User: What is the target?

Reply: It is an enamine/imine deaminase from Betaproteobacteria. The site is a mostly helical surface, with charged side chains beside a hydrophobic patch.

User: My binder is a nanobody, numbered sequentially rather than by an antibody scheme.

Target: MSISTSGPVTRHHVGARLSEIAIHHGTVYLAGQIPENSPGADMRVQTEEVLCHVERLLNEAGSSKAHILMCQIFIREAQDIAAMNAVWDAWIVPGHTPPRATVIAPAINPDYRIEVIVTAAQIAAD

Starting binder: QVQLVESGGGLVQVGGSLRLSCVVSGSVDRILFLGWYRQAPGKRREMVADILGNGNLDYAGSVKGRFTISRDNAKKTSYLQMNNVKPEDTGVYYCRLFSSGIYWGQGTQVTVSS

Folding the sequences together gives this model.
């Protein structure tokens, strides 16, 4: 008999204030991803970095960009949305686009134009 | 193991032309962007031109109508044709690739003189 249990929370990259990844019941939660290596860069470069972070962490957690359940995007300025979407549209998997919300909510660090929060499903093991 | 090598930089007179090349070597998954950024002294790197994976072209407003980006898939090479160059085009030009990661070339200097 296979009994589904709540199971423990698995965490990756546990720091003093946050963990980068938490996993529970096959659902992956990522901390907010920021362009920490490209502060002050334009929106295209910052979005590329953030999406690379997302993809790397999802792969580490046994997921993929084709298994995203929800993507919340925060941007600093409305004029950057076209550049952000150009990167996004090239990055997503056709037929597997995630639910997405994009709002203006400036990060505290003025050098960051974007922050992204992702939840995803782990790839089924079989 | 992905490498991008730029060539074709140098000195060019105002109003002149120059062609930059970027050769991509190594195993690269699906290319999402392949293009060029530039950096003038004391300024941040800025986009110049990109070729998207679907073949669409994107140009910075400051170079539109003067620069042309193209690629040769068989040679894994991107070209930036720079026509009617201006002093503000002076800077280091970087080839850039976005795929499963972000890759930059070493840069090639372009200097526009009168």
């Amino acid at each position: 008999m296979s009994i589904s249990t709540s199971g423990p929370v698995t965490r990756h990259h546990v720091g003093a204030r946050l963990s980068e990844i938490a996993i529970h019941h096959g659902t992956v939660y990522l901390a907010g991803q920021i362009p920490e290596n490209s502060p002050g860069a334009d929106m295209r470069v910052q979005t590329e970095e953030v999406l690379c972070h997302v993809e790397r962490l999802l792969n580490e957690a046994g997921s993929s960009k084709a298994h995203i359940l929800m993507c919340q995007i925060f941007i600093r300025e409305a004029q950057d949305i076209a550049a952000m979407n150009a990167v996004w549209d090239a990055w997503i998997v056709p037929g597997h686009t995630p639910p997405r919300a994009t709002v203006i909510a400036p990060a505290i660090n003025p050098d960051y134009r974007i922050e992204v929060i992702v939840t995803a499903a782990q790839i089924a093991a079989d | 193991q992905v490498q991008l090598v730029e060539s074709g930089g140098g000195l060019v007179q105002v109003g002149g032309s120059l062609r930059l090349s970027c050769v991509v070597s190594g195993s690269v998954d699906r290319i999402l962007f392949l293009g060029w950024y530039r950096q003038a002294p004391g300024k941040r790197r800025e986009m110049v031109a990109d070729i998207l994976g679907n073949g669409n072209l994107d140009y910075a407003g400051s170079v539109k109508g003067r620069f042309t980006i193209s690629r040769d898939n068989a040679k894994k090479t991107s070209y930036l044709q720079m026509n009617n160059v201006k002093p503000e085009d002076t800077g280091v030009y970087y080839c850039r690739l976005f795929s499963s990661g972000i890759y930059w070339g070493q840069g090639t200097q372009v200097t526009v003189s009168s």

How do they meet?

Reply: Every structure and effect here comes from comparing computed models, with nothing measured. The binder's CDR1 lies against target residues including Val87, Ala90 and Trp91. CDR2 pairs with target Arg44, CDR3 covers target Glu48, Glu49 and Cys52, and the framework meets target Gly40, Asp42 and Val45.

User: Does changing binder phenylalanine 33 to tryptophan weaken or strengthen the association?

Reply: It is predicted to weaken it. In CDR1, Phe33 rests against target Arg44, Glu48, Val87 and Ala90. The tryptophan variant cannot be placed reliably, perhaps because its larger ring crowds that surface.

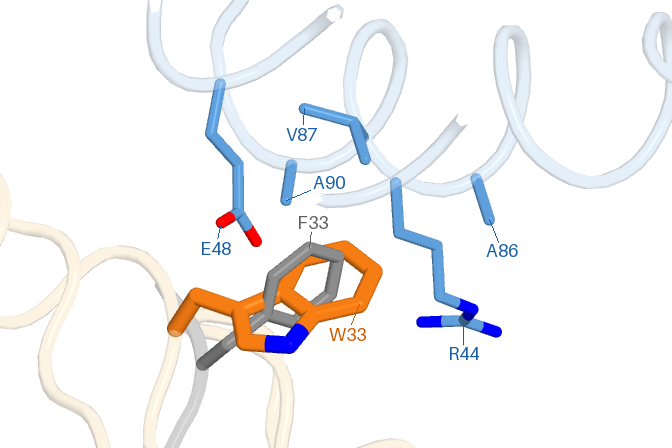
Phenylalanine 33 (gray) to tryptophan (orange), with target Arg44, Glu48, Val87 and Ala90 in blue. Only one of the repeated predictions is pictured each time, with dashes for its possible hydrogen bonds; some don't hold up in repeat predictions, and the text doesn't count them.

User: Is phenylalanine 98 to histidine tolerated without loss of affinity?

Reply: No, predicted affinity is lost. Phe98, in CDR3, lies against target Glu48 and Cys52. Histidine leaves the docking uncertain, suggesting that a smaller, more polar ring suits this spot less well.

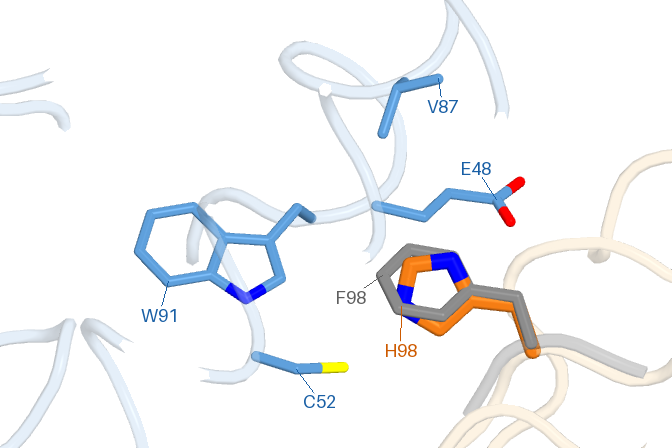
Phenylalanine 98 to histidine, overlaid on the earlier pose, beside target Glu48 and Cys52.

User: Is asparagine 56 to glutamate a gain-of-affinity substitution?

Reply: No, modelled affinity is about unchanged. Neither residue at this CDR2 position keeps a steady hold on the target. Binder Phe33 loses contact with target Glu48 at no apparent cost, and the substitution is not kept.

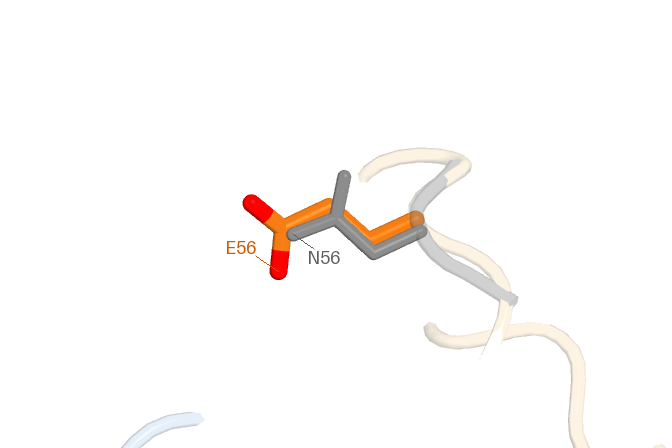
Asparagine 56 to glutamate, with no target residue near enough to draw.

User: Suppose phenylalanine 98 to isoleucine were present. Would this be a poorer binder?

Reply: Yes, a poorer one in the prediction. The ring that meets target Glu48 and Cys52 is gone, and no dependable arrangement emerges. Hydrophobicity alone seems insufficient here.

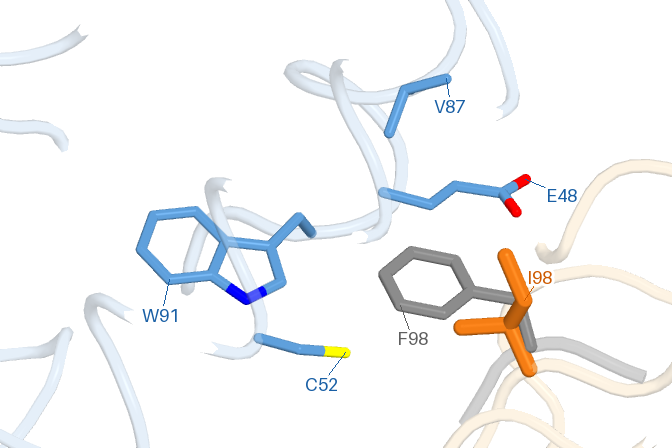
Phenylalanine 98 to isoleucine, overlaid on the earlier pose, near target Glu48 and Cys52.

User: Does arginine 96 to lysine weaken or strengthen the association?

Reply: It strengthens the predicted association and becomes the running best. In CDR3, Arg96 forms a salt bridge with target Glu48 but sits near the positive target Arg44. Lysine keeps the bridge without that close approach, probably easing repulsion. Binder Phe98 also gains contact with target Val87.

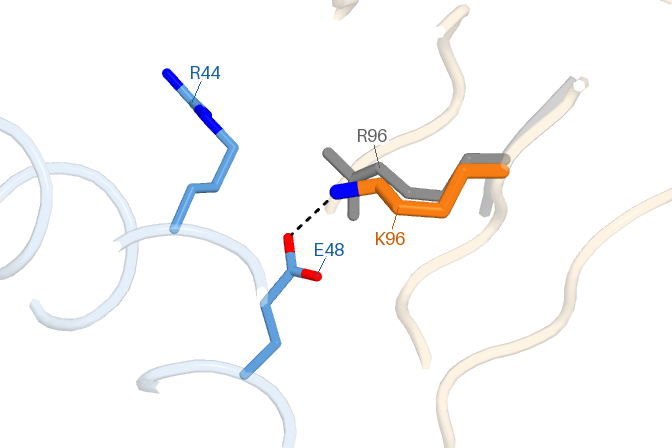
Arginine 96 to lysine, with target Arg44 and Glu48.

User: With Lys96 in place, is phenylalanine 33 to isoleucine tolerated?

Reply: Yes, and computed affinity even improves greatly, so it is carried forward. Ile33 keeps target Val87 and Ala90 while giving up Arg44 and Glu48. Binder Met47 now reaches target Arg44, and binder Phe98 reaches target Trp91. Since tryptophan fares worse, a compact side chain plausibly lets the surrounding surfaces settle together.

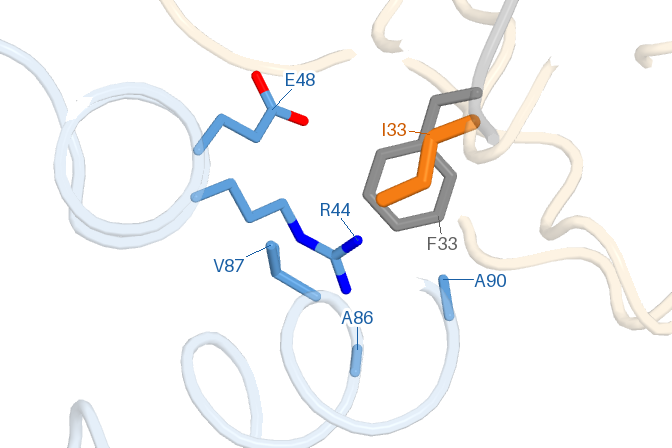
Phenylalanine 33 to isoleucine, with target Arg44, Glu48, Val87 and Ala90.

User: Is the next step, phenylalanine 98 to glycine, a gain in affinity?

Reply: No, it sharply reduces predicted affinity. In the running best, Phe98 touches target Glu48, Cys52, Val87 and Trp91. Glycine removes the side chain spanning them, and the binder has no convincing placement.

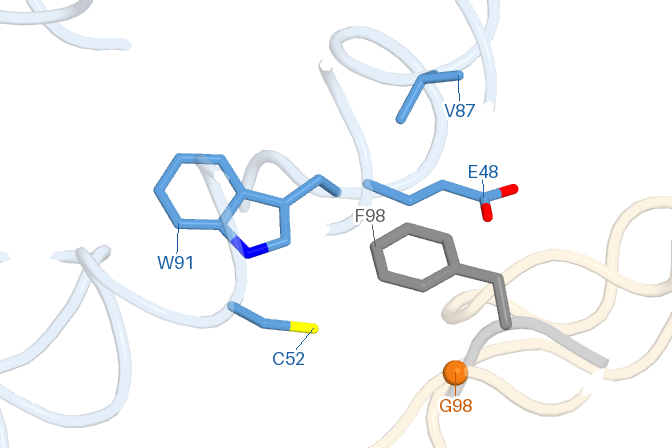
Phenylalanine 98 to glycine, with target Glu48, Cys52, Val87 and Trp91.

User: Would leucine 32 to glutamate make a poorer binder?

Reply: Yes, a poorer one is expected. Leu32, in CDR1, leans on target Trp91. Glutamate touches target Ala90 and Trp91 and forms a salt bridge with target Lys65, but also approaches target Glu55. Repulsion, or the cost of putting a charge against a hydrophobic surface, may outweigh the bridge.

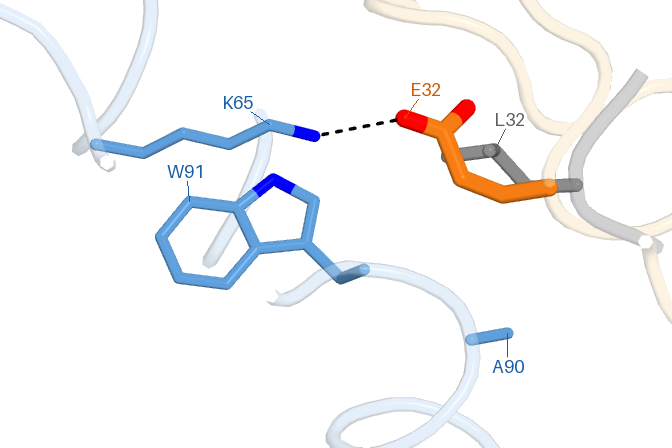
Leucine 32 to glutamate, with target Lys65, Ala90 and Trp91.

User: Does aspartate 50 to glycine weaken or strengthen the association?

Reply: Neither, as modelled, so Asp50 stays. This CDR2 residue forms a salt bridge with target Arg44, while glycine makes no lasting contact. Binder Asp58 pairs with the same arginine, which may explain the tolerance.

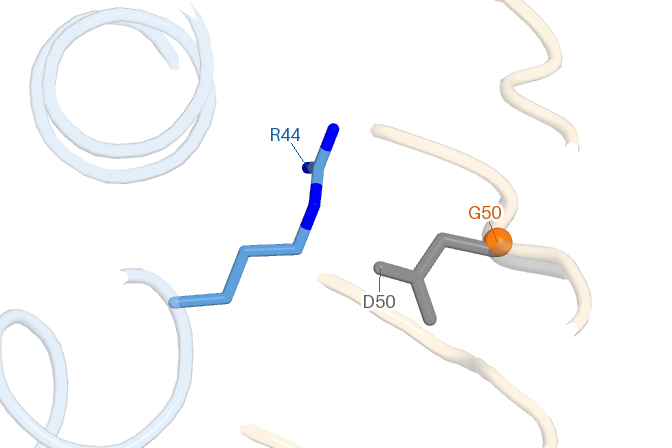
Aspartate 50 to glycine, with target Arg44.

User: Is leucine 32 to glycine tolerated without loss of affinity?

Reply: No, the predicted loss is large. Without leucine against target Trp91, the complex cannot be modelled with confidence. Lost packing and a more flexible loop could both contribute.

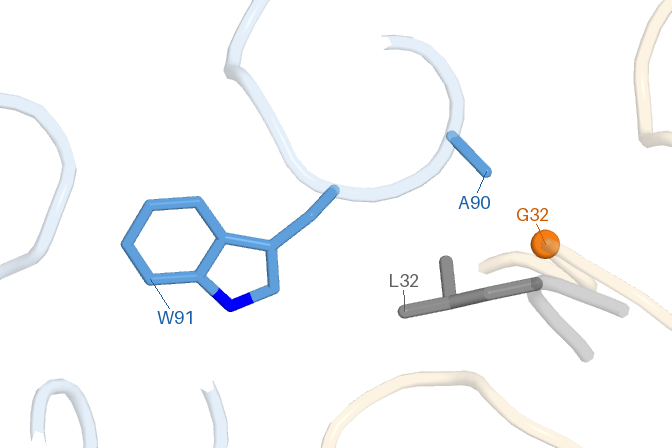
Leucine 32 to glycine, with target Ala90 and Trp91.

User: Is arginine 30 to lysine a gain-of-affinity substitution?

Reply: No, computed affinity stays about level, and Arg30 remains. This CDR1 arginine lies near the similarly charged target Lys65, whereas lysine has no consistent partner. Removing a like-charge pairing evidently does not always help.

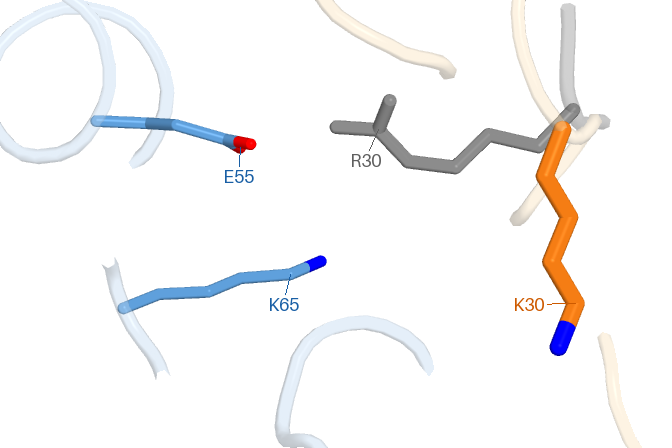
Arginine 30 to lysine, with target Glu55 and Lys65.

User: Suppose leucine 52 to isoleucine were present. Would binding be poorer?

Reply: No, it is predicted to be about as good as before, leaving the running best unchanged. Leu52, in CDR2, only grazes target Arg44 and Ala86. Isoleucine also brushes target Ala90, but its contacts remain marginal.

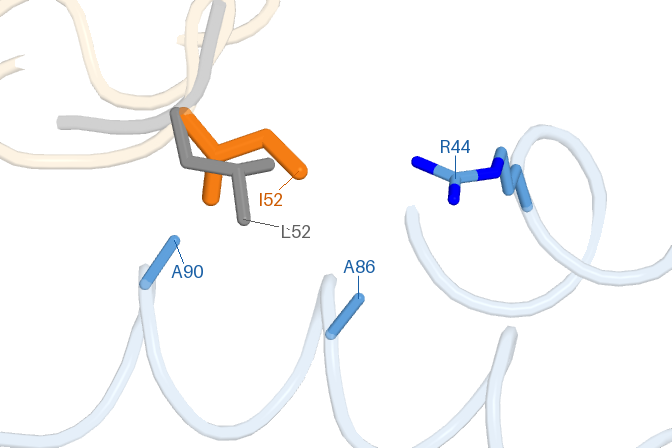
Leucine 52 to isoleucine, with target Arg44, Ala86 and Ala90.

User: Does phenylalanine 98 to aspartate weaken or strengthen the association?

Reply: It greatly weakens the modelled association. No trustworthy structure results, but aspartate would presumably sacrifice the ring's packing and bring a negative charge near target Glu48.

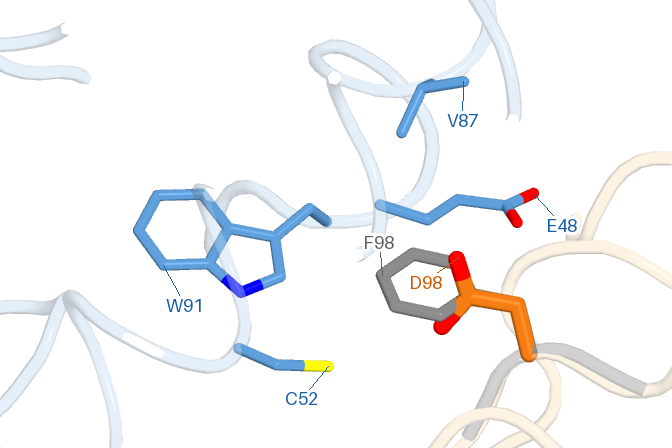
Phenylalanine 98 to aspartate, overlaid on the earlier pose, with target Glu48, Cys52, Val87 and Trp91.

User: Is leucine 52 to phenylalanine tolerated without loss of affinity?

Reply: Yes, and predicted affinity even improves, making this the running best. Phenylalanine sits against target Ala86, which leucine and isoleucine only skim. The larger ring seems to close a gap.

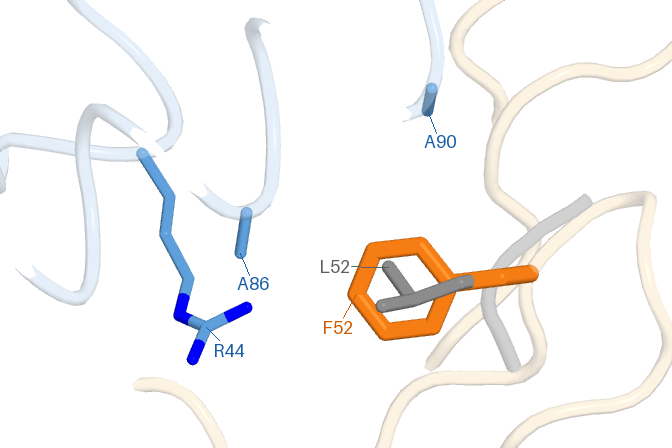
Leucine 52 to phenylalanine, with target Arg44, Ala86 and Ala90.

User: Is phenylalanine 98 to serine a gain-of-affinity substitution?

Reply: No, expected affinity falls steeply. The binder's position becomes uncertain, probably because small, polar serine cannot replace the ring against target Glu48, Cys52, Val87 and Trp91.

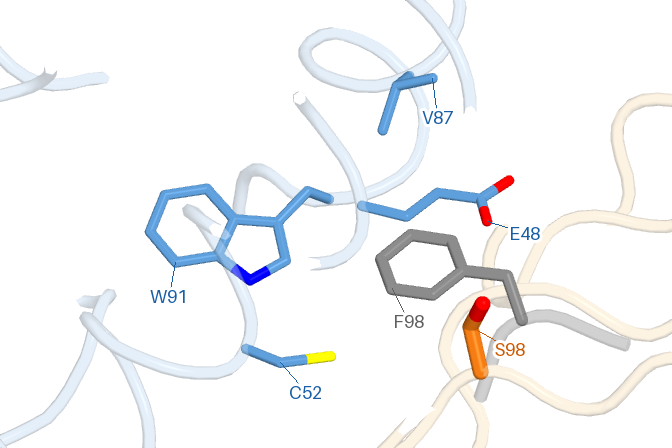
Phenylalanine 98 to serine, with target Glu48, Cys52, Val87 and Trp91.

User: Would phenylalanine 98 to methionine make a poorer binder?

Reply: Yes, by prediction. Methionine holds on to target Glu48 and Cys52 but loses Val87 and Trp91, so a flexible chain seems to cover only part of the ring's footprint. Elsewhere, binder Ile33 gains contact with target Glu48, and binder Arg30 comes near the like charge of target Lys65.

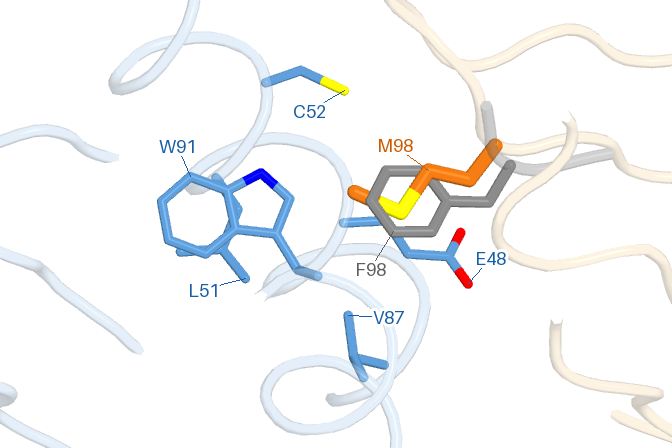
Phenylalanine 98 to methionine, with target Glu48, Leu51, Cys52, Val87 and Trp91.

User: In the current running best, does phenylalanine 98 to isoleucine weaken or strengthen the association?

Reply: It weakens the computed association greatly, and again the docking is unreliable. The penalty exceeds that of the earlier isoleucine step, possibly because Phe98 now has target Val87 and Trp91 to lose as well.

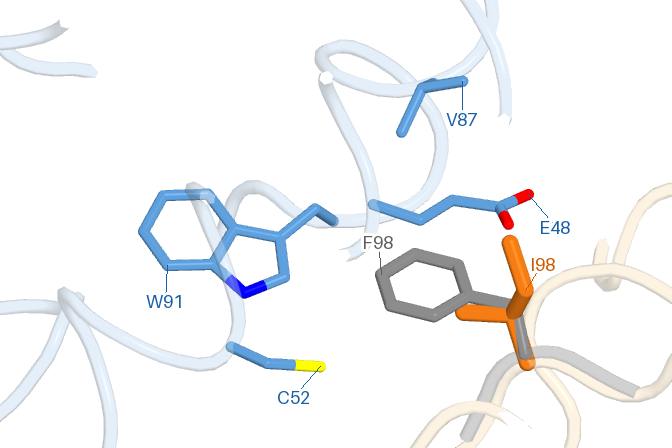
Phenylalanine 98 to isoleucine, overlaid on the earlier pose, with target Glu48, Cys52, Val87 and Trp91.

User: Is aspartate 58 to glutamine tolerated without loss of affinity?

Reply: Yes, with predicted affinity about unchanged, though it is not adopted. The salt bridge from this CDR2 position to target Arg44 becomes a hydrogen bond, which appears sufficient with binder Asp50 present.

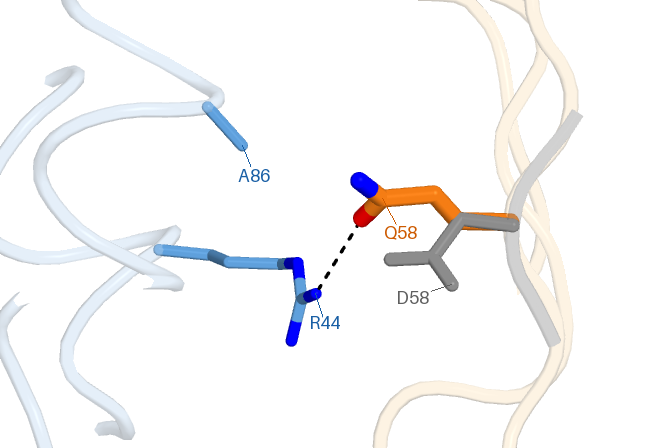
Aspartate 58 to glutamine, with target Arg44 and Ala86.

User: Which design is best overall?

Reply: The one combining arginine 96 to lysine, phenylalanine 33 to isoleucine and leucine 52 to phenylalanine. It is predicted to bind far better than the start, with a confidently modelled interface.

Final binder: QVQLVESGGGLVQVGGSLRLSCVVSGSVDRILILGWYRQAPGKRREMVADIFGNGNLDYAGSVKGRFTISRDNAKKTSYLQMNNVKPEDTGVYYCKLFSSGIYWGQGTQVTVSS

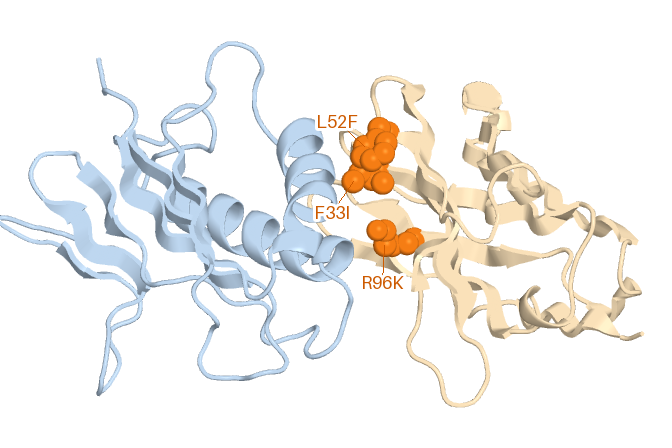
The final complex, with the target pale blue, the binder pale orange and the changed side chains as orange spheres.

User: What does this target want from a binder?

Reply: The predictions favor well-fitted hydrophobic side chains. Binder Phe98 spans target Glu48, Cys52, Val87 and Trp91, and outperforms every replacement tried. Alongside it, they favor leucine at 32 against target Trp91, compact isoleucine at 33 against target Val87 and Ala90, and phenylalanine at 52 reaching target Ala86.

Among charges, they favor lysine at 96, paired with target Glu48 and clear of target Arg44. Binder Asp50 and Asp58 both engage that arginine, and either salt bridge can go singly, though losing both is untested. Binder Tyr37, Arg44, Met47, Ile102 and Trp104 also make contacts but are never varied.

The predictions argue against replacing the ring at 98, putting bulky aromatics at 33, or using glycine or glutamate at 32.